# Binding a β-strand edge on Secernin-2

An exposed β-strand poses a double chemical problem: its backbone offers hydrogen bonds in a fixed geometry, while the surrounding side chains present a mix of oily, polar and charged groups. Here a 64-residue minibinder meets such a site on Secernin-2 from placental mammals, whose sequence below may cover just one domain. Every structure and binding outcome is computed, and nothing has been measured.

Target: MASSSPDAPCSCDCFVSVPPASAIPAVIFAKNSDRPRDEVQEVVFIPASTHTPGSRLQCTYIEVEQVWKTHAVILSRPSWLWGAEMGANEHGVCIGNEAVWTKEPVGEGEALLGMDLLRLALERSSTAQEAMHVIAGLLERYGQGGSCREDPVPFCYHNTFLLADRTEAWVLETAGRLWAAQRIQGRSLA

Starting binder: DDLEIIIYLDDDGNIIKVEVYLDGEYYEPVSEYYISKNGIHTYVQQLKSPDKNRYIFLVIVYER

Modelled complex:
Amino acid sequence: MASSSPDAPCSCDCFVSVPPASAIPAVIFAKNSDRPRDEVQEVVFIPASTHTPGSRLQCTYIEVEQVWKTHAVILSRPSWLWGAEMGANEHGVCIGNEAVWTKEPVGEGEALLGMDLLRLALERSSTAQEAMHVIAGLLERYGQGGSCREDPVPFCYHNTFLLADRTEAWVLETAGRLWAAQRIQGRSLA
Amino acid sequence: DDLEIIIYLDDDGNIIKVEVYLDGEYYEPVSEYYISKNGIHTYVQQLKSPDKNRYIFLVIVYER
């Protein structure tokens, strides 16, 4: 396995298979969710849209600049926040997000959640590589931080993203405003 | 973890059914979505375990 996740725990798994490793000429992306029992999860479709130049977008905790056009997306998300744990867009970009736990709390400032970064990237990208760069750019500009549970603790300051499109897949790991990316060969279980 | 995904295709290569098992447990589809743009097809299912609040989000992206 070309495992990329630093956390390799059993609580949340992502799977991706890209050609030529797939039995059919398709990308297969799967992610389970092990969110708290009482958290409401929903799957929603958000159509492609255009936006007024200069408009602001309220994410879970902070505002960011909105782009002119956003792609249609299908998101699996906790209902209480703006972003999503996983999703796909009309260009076949798939992203899964997993917060990386640390032994000590890091980052108590509110900024973008990993789940916000995921949704922003899906709305703004037509390839996995573009999505990775969108996340990296937003991370560098706005930072990451904030609670990823309705309970105000613990804060999630580190994130892992599995990104795929019809031709390739990437793992992106983030800590604060820093990031590192690695292309996945064949099949991967995170 | 033992993930098994079974994809049924028609003669034109369209997905007609998907079955998902994780650790031998059948996950029941609870929602299904489809987007097509520029020959790229994005098929999505949300599936739920026999246990409460355990879900799989499945995406299959293919080109025709």
């Amino acid at each position: 396995m070309a495992s990329s996740s630093p956390d390799a725990p059993c609580s949340c798994d992502c799977f991706v298979s890209v050609p030529p490793a797939s039995a059919i000429p398709a990308v297969i992306f799967a992610k389970n969710s092990d969110r708290p029992r009482d958290e409401v999860q929903e799957v929603v479709f958000i159509p492609a849209s255009t936006h007024t130049p200069g408009s602001r977008l309220q994410c879970t905790y902070i505002e960011v600049e909105q782009v002119w056009k956003t792609h249609a997306v299908i998101l699996s998300r906790p209902s209480w926040l703006w972003g999503a744990e996983m999703g796909a867009n009309e260009h076949g970009v798939c992203i899964g997000n997993e917060a990386v736990w640390t032994k000590e709390p890091v980052g108590e400032g509110e900024a973008l959640l990993g789940m916000d970064l995921l949704r922003l990237a899906l709305e703004r990208s037509s390839t996995a590589q573009e999505a990775m760069h969108v996340i990296a750019g937003l991370l560098e500009r706005y930072g990451q931080g904030g609670s990823c549970r309705e309970d105000p603790v613990p804060f999630c300051y580190h994130n892992t993203f599995l990104l795929a499109d019809r031709t390739e897949a990437w793992v992106l790991e983030t800590a604060g405003r820093l990031w590192a990316a690695q292309r996945i060969q064949g099949r991967s279980l995170a | 973890d033992d993930l098994e995904i079974i994809i049924y295709l028609d003669d034109d290569g369209n997905i007609i059914k998907v079955e998902v098992y994780l650790d031998g447990e059948y996950y029941e589809p609870v929602s299904e979505y489809y987007i097509s743009k520029n020959g790229i097809h994005t098929y999505v299912q949300q599936l739920k375990s026999p246990d409460k609040n355990r879900y799989i989000f499945l995406v299959i992206v293919y080109e025709r």

Binder strand 5 pairs with the backbone of target V27, F29, K31 and S33. Each mutant is made from the baseline, the best design so far, and compared with it. Residues belong to the binder unless marked as the target's.

## The pairing strand and its flanks

What does I35→M/Y55→Q, on strands 3 and 5, do to the starting binder?

Prediction: The mutant ranks higher and becomes the baseline. M35 keeps isoleucine's contacts with target F45, I74 and E90 and also reaches target A72, V73 and N89, plausibly because it is longer and more flexible. Q55 preserves the backbone pairing, adds a hydrogen bond to target S76 and rests against target S33 and M86. Either mutation could account for the gain, which comes although K37 loses its salt bridge to target E90.

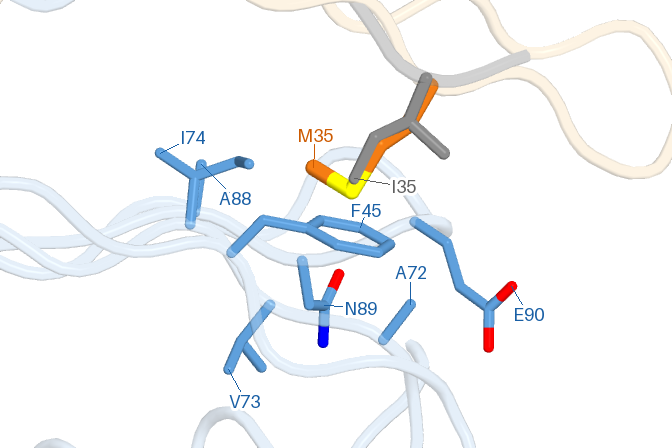
I35→M beside target F45, I74 and E90, with the old side chain gray, the new one orange and target residues blue. Only one of the repeated predictions is pictured each time, with dashes for its possible hydrogen bonds; only those that persist from model to model count as bonds in the text.

How does I40→V/F57→Y, on strands 4 and 5, compare?

Prediction: It ranks lower, so the baseline stays. Y57 hydrogen-bonds to the backbone of target I74 and A88 but gives up phenylalanine's packing against target I74, while V40 settles against target R166. The new bonds may not repay the cost of stripping water from a hydroxyl, though V40 could also be responsible.

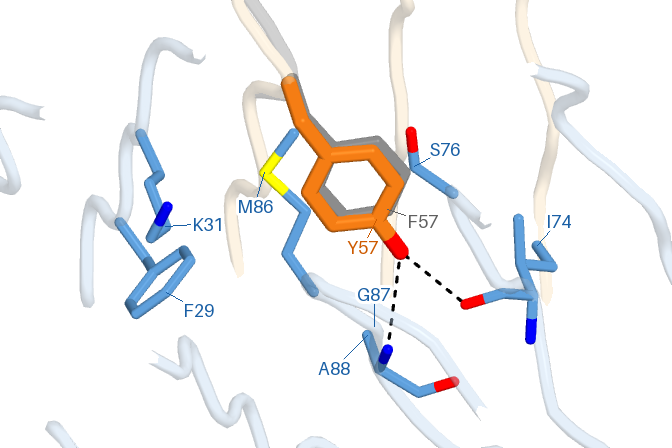
F57→Y among target I74, S76, M86 and A88.

What follows from L9→V/K37→N, on strands 1 and 3?

Prediction: Expected affinity is about the same, and neither mutation is kept. V9 loses a glancing contact with target I24. N37 leaves target H91 but hydrogen-bonds to target E90, perhaps an even trade.

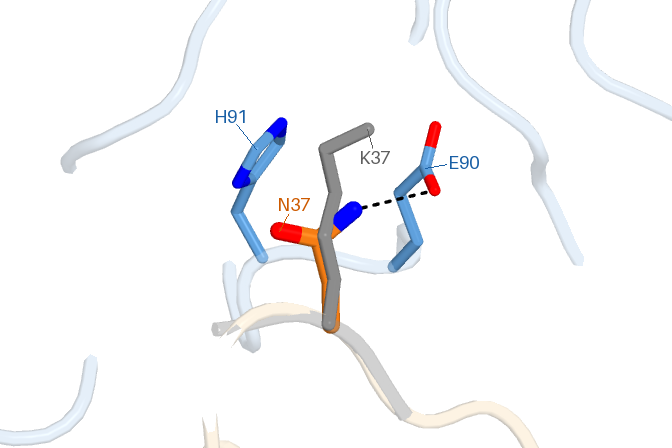
K37→N beside target E90 and H91.

What if strand 5 carries smaller side chains, I56→V/V59→A?

Prediction: This pair is expected to enhance affinity, and both mutations join the baseline. V56 touches target N32 as isoleucine does. A59 keeps its backbone bond to target F29 but loses valine's packing against target F29, A88 and C94. Meanwhile F57 exchanges target I74 for target F29, and Q55 loses its bond to target S76. Less bulk may let the strand seat better, but the contacts alone do not explain the gain.

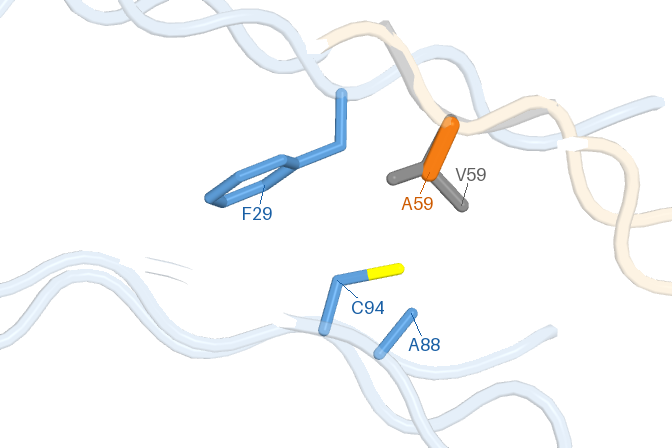
V59→A facing target F29, A88 and C94.

## The surface around target M86

Where does E32→Q/F57→D rank?

Prediction: Far lower than the baseline. D57 retains the backbone bond to target K31 and hydrogen-bonds to target S76, but the ring's contacts with target F29 and G87 disappear. Its negative charge also lies near target E85, so lost packing and repulsion are both likely costs. Q32, on strand 3, only grazes target V43.

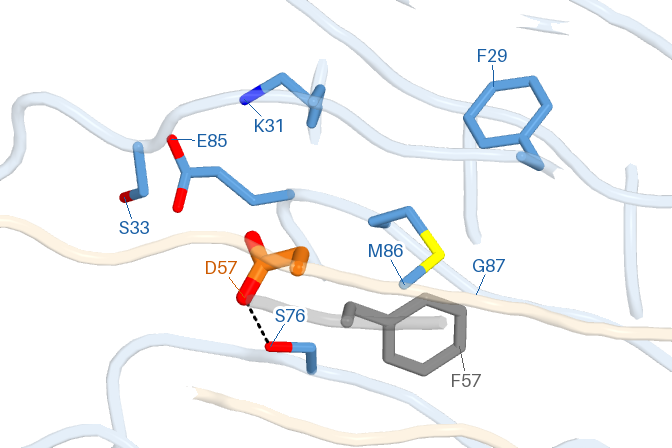
F57→D among target F29, S76, E85 and M86.

How does T42→V/F57→D fare?

Prediction: It is expected to reduce affinity greatly. D57 again sheds the ring's packing and sits near target E85. On strand 4, valine lacks threonine's hydroxyl, and the hydrogen bond to the backbone of target G92 is lost, which may add to the cost.

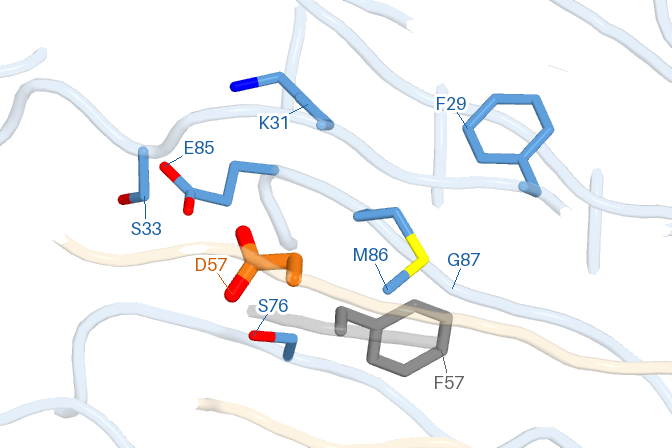
F57→D with target K31, S76, E85 and G87.

What happens with Q46→L/F57→D?

Prediction: The mutant ranks lower. On strand 4, L46 touches target Q41 in place of target V43. D57 lies against target S76 and M86, still close to the charge of target E85. The drop is smaller than in the preceding aspartate mutants, for no reason the contacts establish.

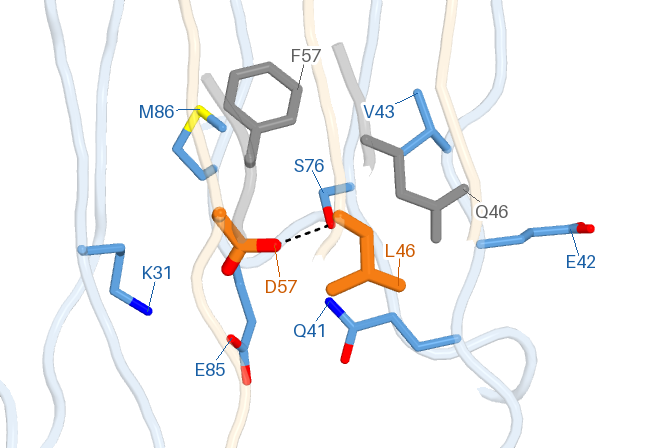
F57→D and Q46→L with target Q41, V43, E85 and M86.

What is the effect of Q55→L/F57→E, both on strand 5?

Prediction: A large reduction in affinity is expected. L55 stays paired with target S33 and adds contact with target Q41. E57 hydrogen-bonds to target S76, but loses target F29 and G87 and presses against target E85. A longer acid apparently shares aspartate's difficulty.

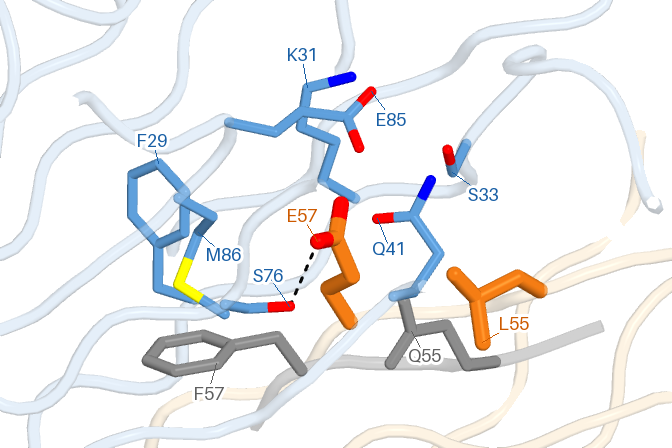
F57→E and Q55→L with target S33, Q41, S76 and E85.

How does Y33→Q/F57→D compare with the baseline?

Prediction: It ranks lower, and the baseline still carries F57. On strand 3, Q33 stays against target V43 and I74 and adds target V44, but lacks tyrosine's hydrogen bond to the backbone of target V43. D57 again puts an acid near target E85, so the two effects cannot be separated.

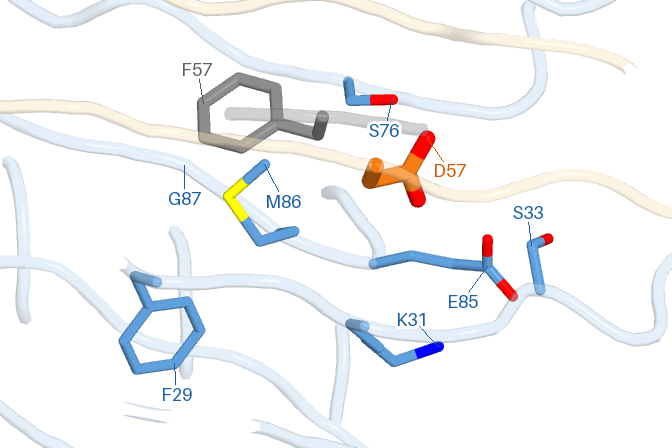
F57→D near target F29, E85, M86 and G87.

## Along the sheet, near target I28, N32 and E90

What does I7→L/E63→Q, on strands 1 and 5, change?

Prediction: The rank is essentially unchanged, and the baseline stays. L7 covers target I24 and I28 just as isoleucine does. Q63 keeps glutamate's contact with target R166, suggesting that a negative charge is dispensable here.

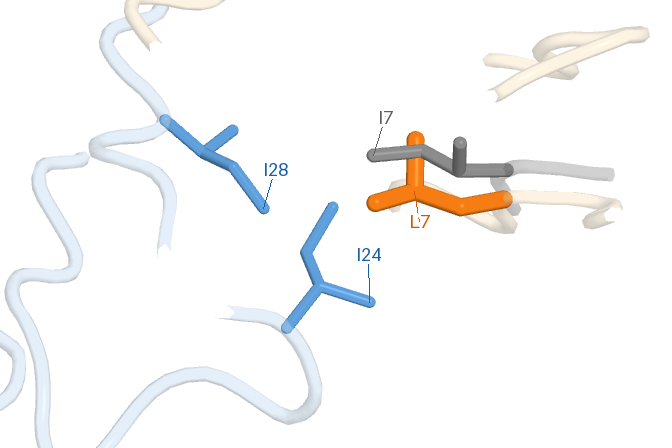
I7→L against target I24 and I28.

What if strand 3 carries M35→N/K37→T?

Prediction: This mutant ranks far lower. Methionine spans a largely nonpolar patch that includes target F45, A72, V73 and I74, whereas the short, polar N35 reaches only target E90. T37 loses target H91 and merely brushes target E90. Since an earlier mutant tolerates asparagine at 37, lost methionine packing seems the likelier cause.

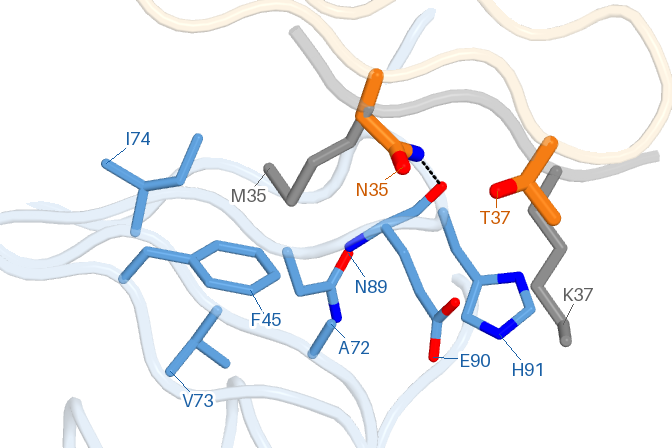
M35→N and K37→T with target F45, I74, E90 and H91.

How does K37→H/F57→Q affect the binder?

Prediction: It is expected to reduce affinity sharply. H37 trades contact with target H91 for a hydrogen bond to target E90. Q57 hydrogen-bonds to target S76 and E85 but loses target F29 and G87. Glutamine is neutral, so repulsion is probably only part of the problem with acids at 57, and the ring itself appears to matter.

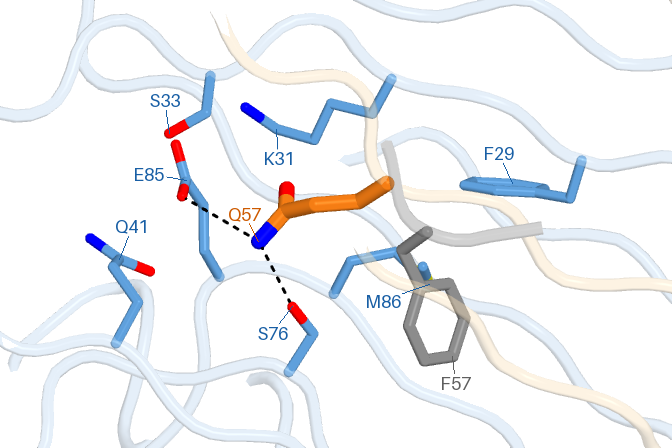
F57→Q among target F29, S76, E85 and M86.

What comes of Q55→Y/V56→I, which restores two starting residues?

Prediction: The mutant ranks lower. Position 55 remains paired with target S33 but no longer packs against it. I56 still touches target N32, while L22 loses that contact. Because M35 and A59 remain, Q55, V56 or both seem to contribute to the baseline's standing.

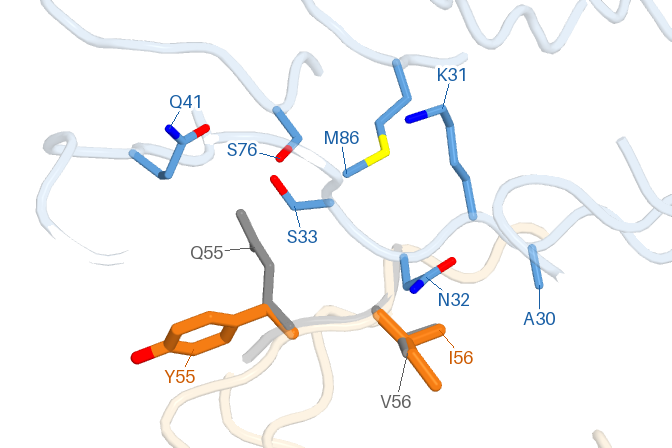
Q55→Y and V56→I beside target K31, N32 and S33.

Where does D1→M/V56→R, at the N-terminus and on strand 5, place the binder?

Prediction: It ranks much lower. M1 removes a like charge near target D13 but makes no lasting contact. R56 adds a hydrogen bond to target N32, yet I5 loses target F15 and I7 loses target I24 and I28. The bulky arginine may displace strand 1, though the terminal mutation could also loosen it.

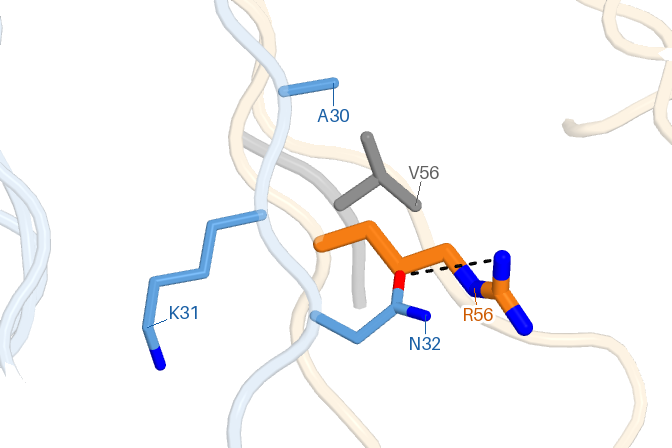
V56→R beside target A30, K31 and N32.

## The surfaces around target I24 and I74

What is the outcome of I7→F/Y62→Q, on strands 1 and 5?

Prediction: It ranks about level with the baseline and is not carried forward. F7 keeps the contacts with target I24 and I28, and Q62 keeps tyrosine's contact with target A26. Both positions appear fairly tolerant, although L3 slips away from target F15.

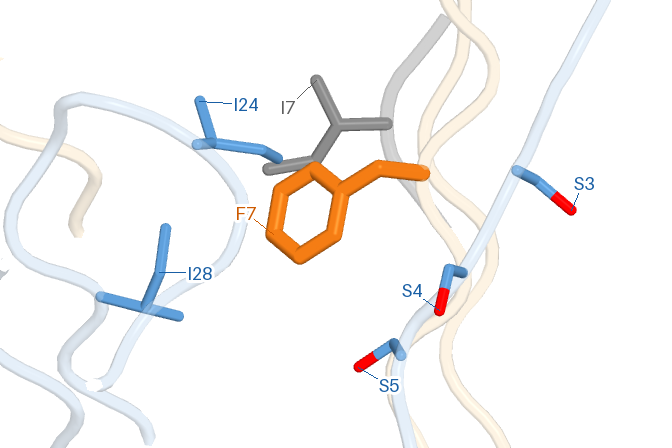
I7→F with target I24 and I28.

And what of I7→M/M35→F?

Prediction: Reduced affinity is expected. M7 holds target I28 but loses target I24. F35 retains only target I74 from methionine's broad patch, and Y33 loses its bond to target V43. A rigid ring may fit poorly where a flexible chain can follow the surface, although M7 may share the responsibility.

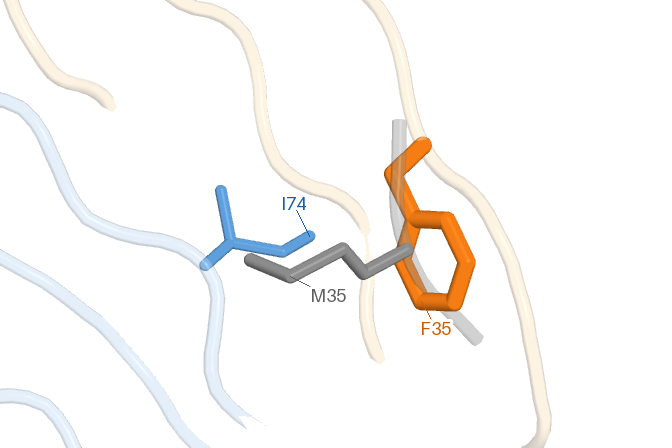
M35→F beside target I74, with the old binder laid onto the new pose.

How does Y33→M/R54→Y, on strand 3 and the loop before strand 5, fare?

Prediction: It ranks far lower. M33 adds contacts with target V44 and F45 but loses the hydrogen bond to the backbone of target V43. Y54 removes a like charge near target R37, along with arginine's packing against it. Either loss might outweigh the added nonpolar contact.

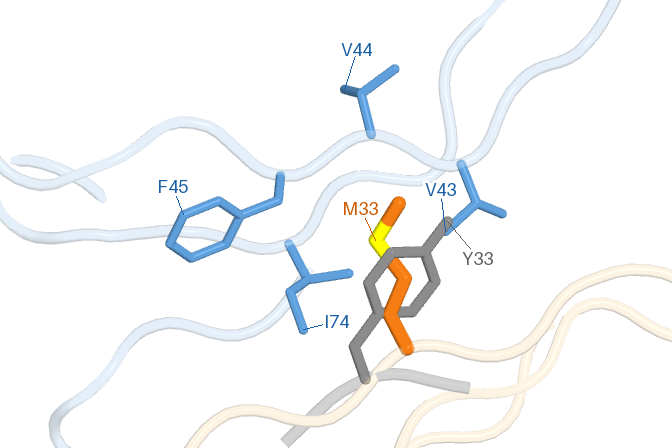
Y33→M among target V43, V44, F45 and I74.

What does K37→V/F57→D do?

Prediction: The pair is expected to reduce affinity. V37 touches target E90 but no longer target H91. D57 again bonds to target S76 while abandoning target F29 and G87 and approaching target E85, consistent with the other aspartate mutants.

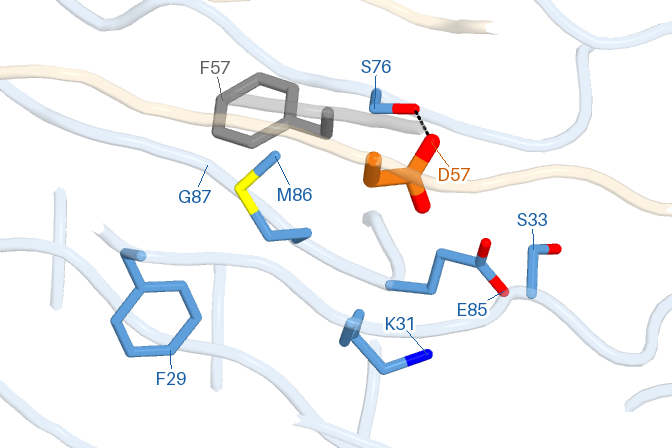
F57→D with target F29, K31, S76 and E85.

## The whole interface

The best design carries I35→M/Y55→Q/I56→V/V59→A. It ranks far higher than the start, and its interface is predicted with confidence.

Final binder: DDLEIIIYLDDDGNIIKVEVYLDGEYYEPVSEYYMSKNGIHTYVQQLKSPDKNRQVFLAIVYER

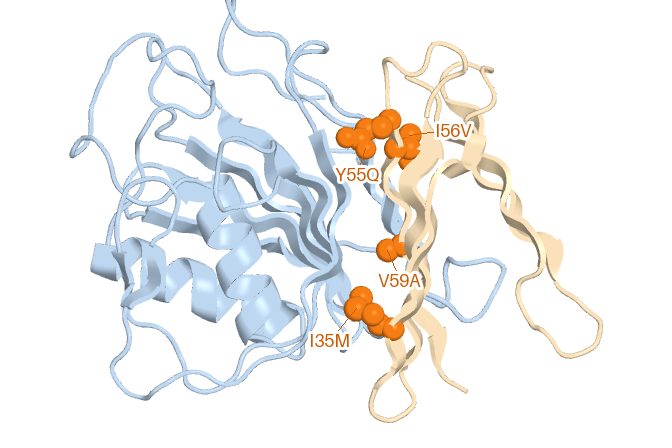
The final complex, with the target pale blue, the binder pale orange and side chains that differ from the start as orange spheres.

The predictions favor a strand that pairs through positions 55, 57, 59 and 61 with target S33, K31, F29 and V27. At 57 they favor phenylalanine, lying against target F29, S76, M86 and G87. Every mutant that replaces it ranks lower, though each carries a second mutation. Around it they favor glutamine at 55 and compact side chains at 56 and 59, whose individual contributions remain unresolved.

On the flanks, they favor a flexible, nonpolar methionine at 35 over target F45 and I74, and a tyrosine at 33 that can hydrogen-bond to the backbone of target V43. Position 7 appears to accept isoleucine, leucine or phenylalanine against target I24 and I28, and positions 9, 37, 62 and 63 allow some variation.

The computed rankings argue against acids or other polar groups at 57, a short polar side chain or a rigid ring at 35, and arginine at 56. On this target, they discourage trading well-fitted nonpolar packing for an extra hydrogen bond.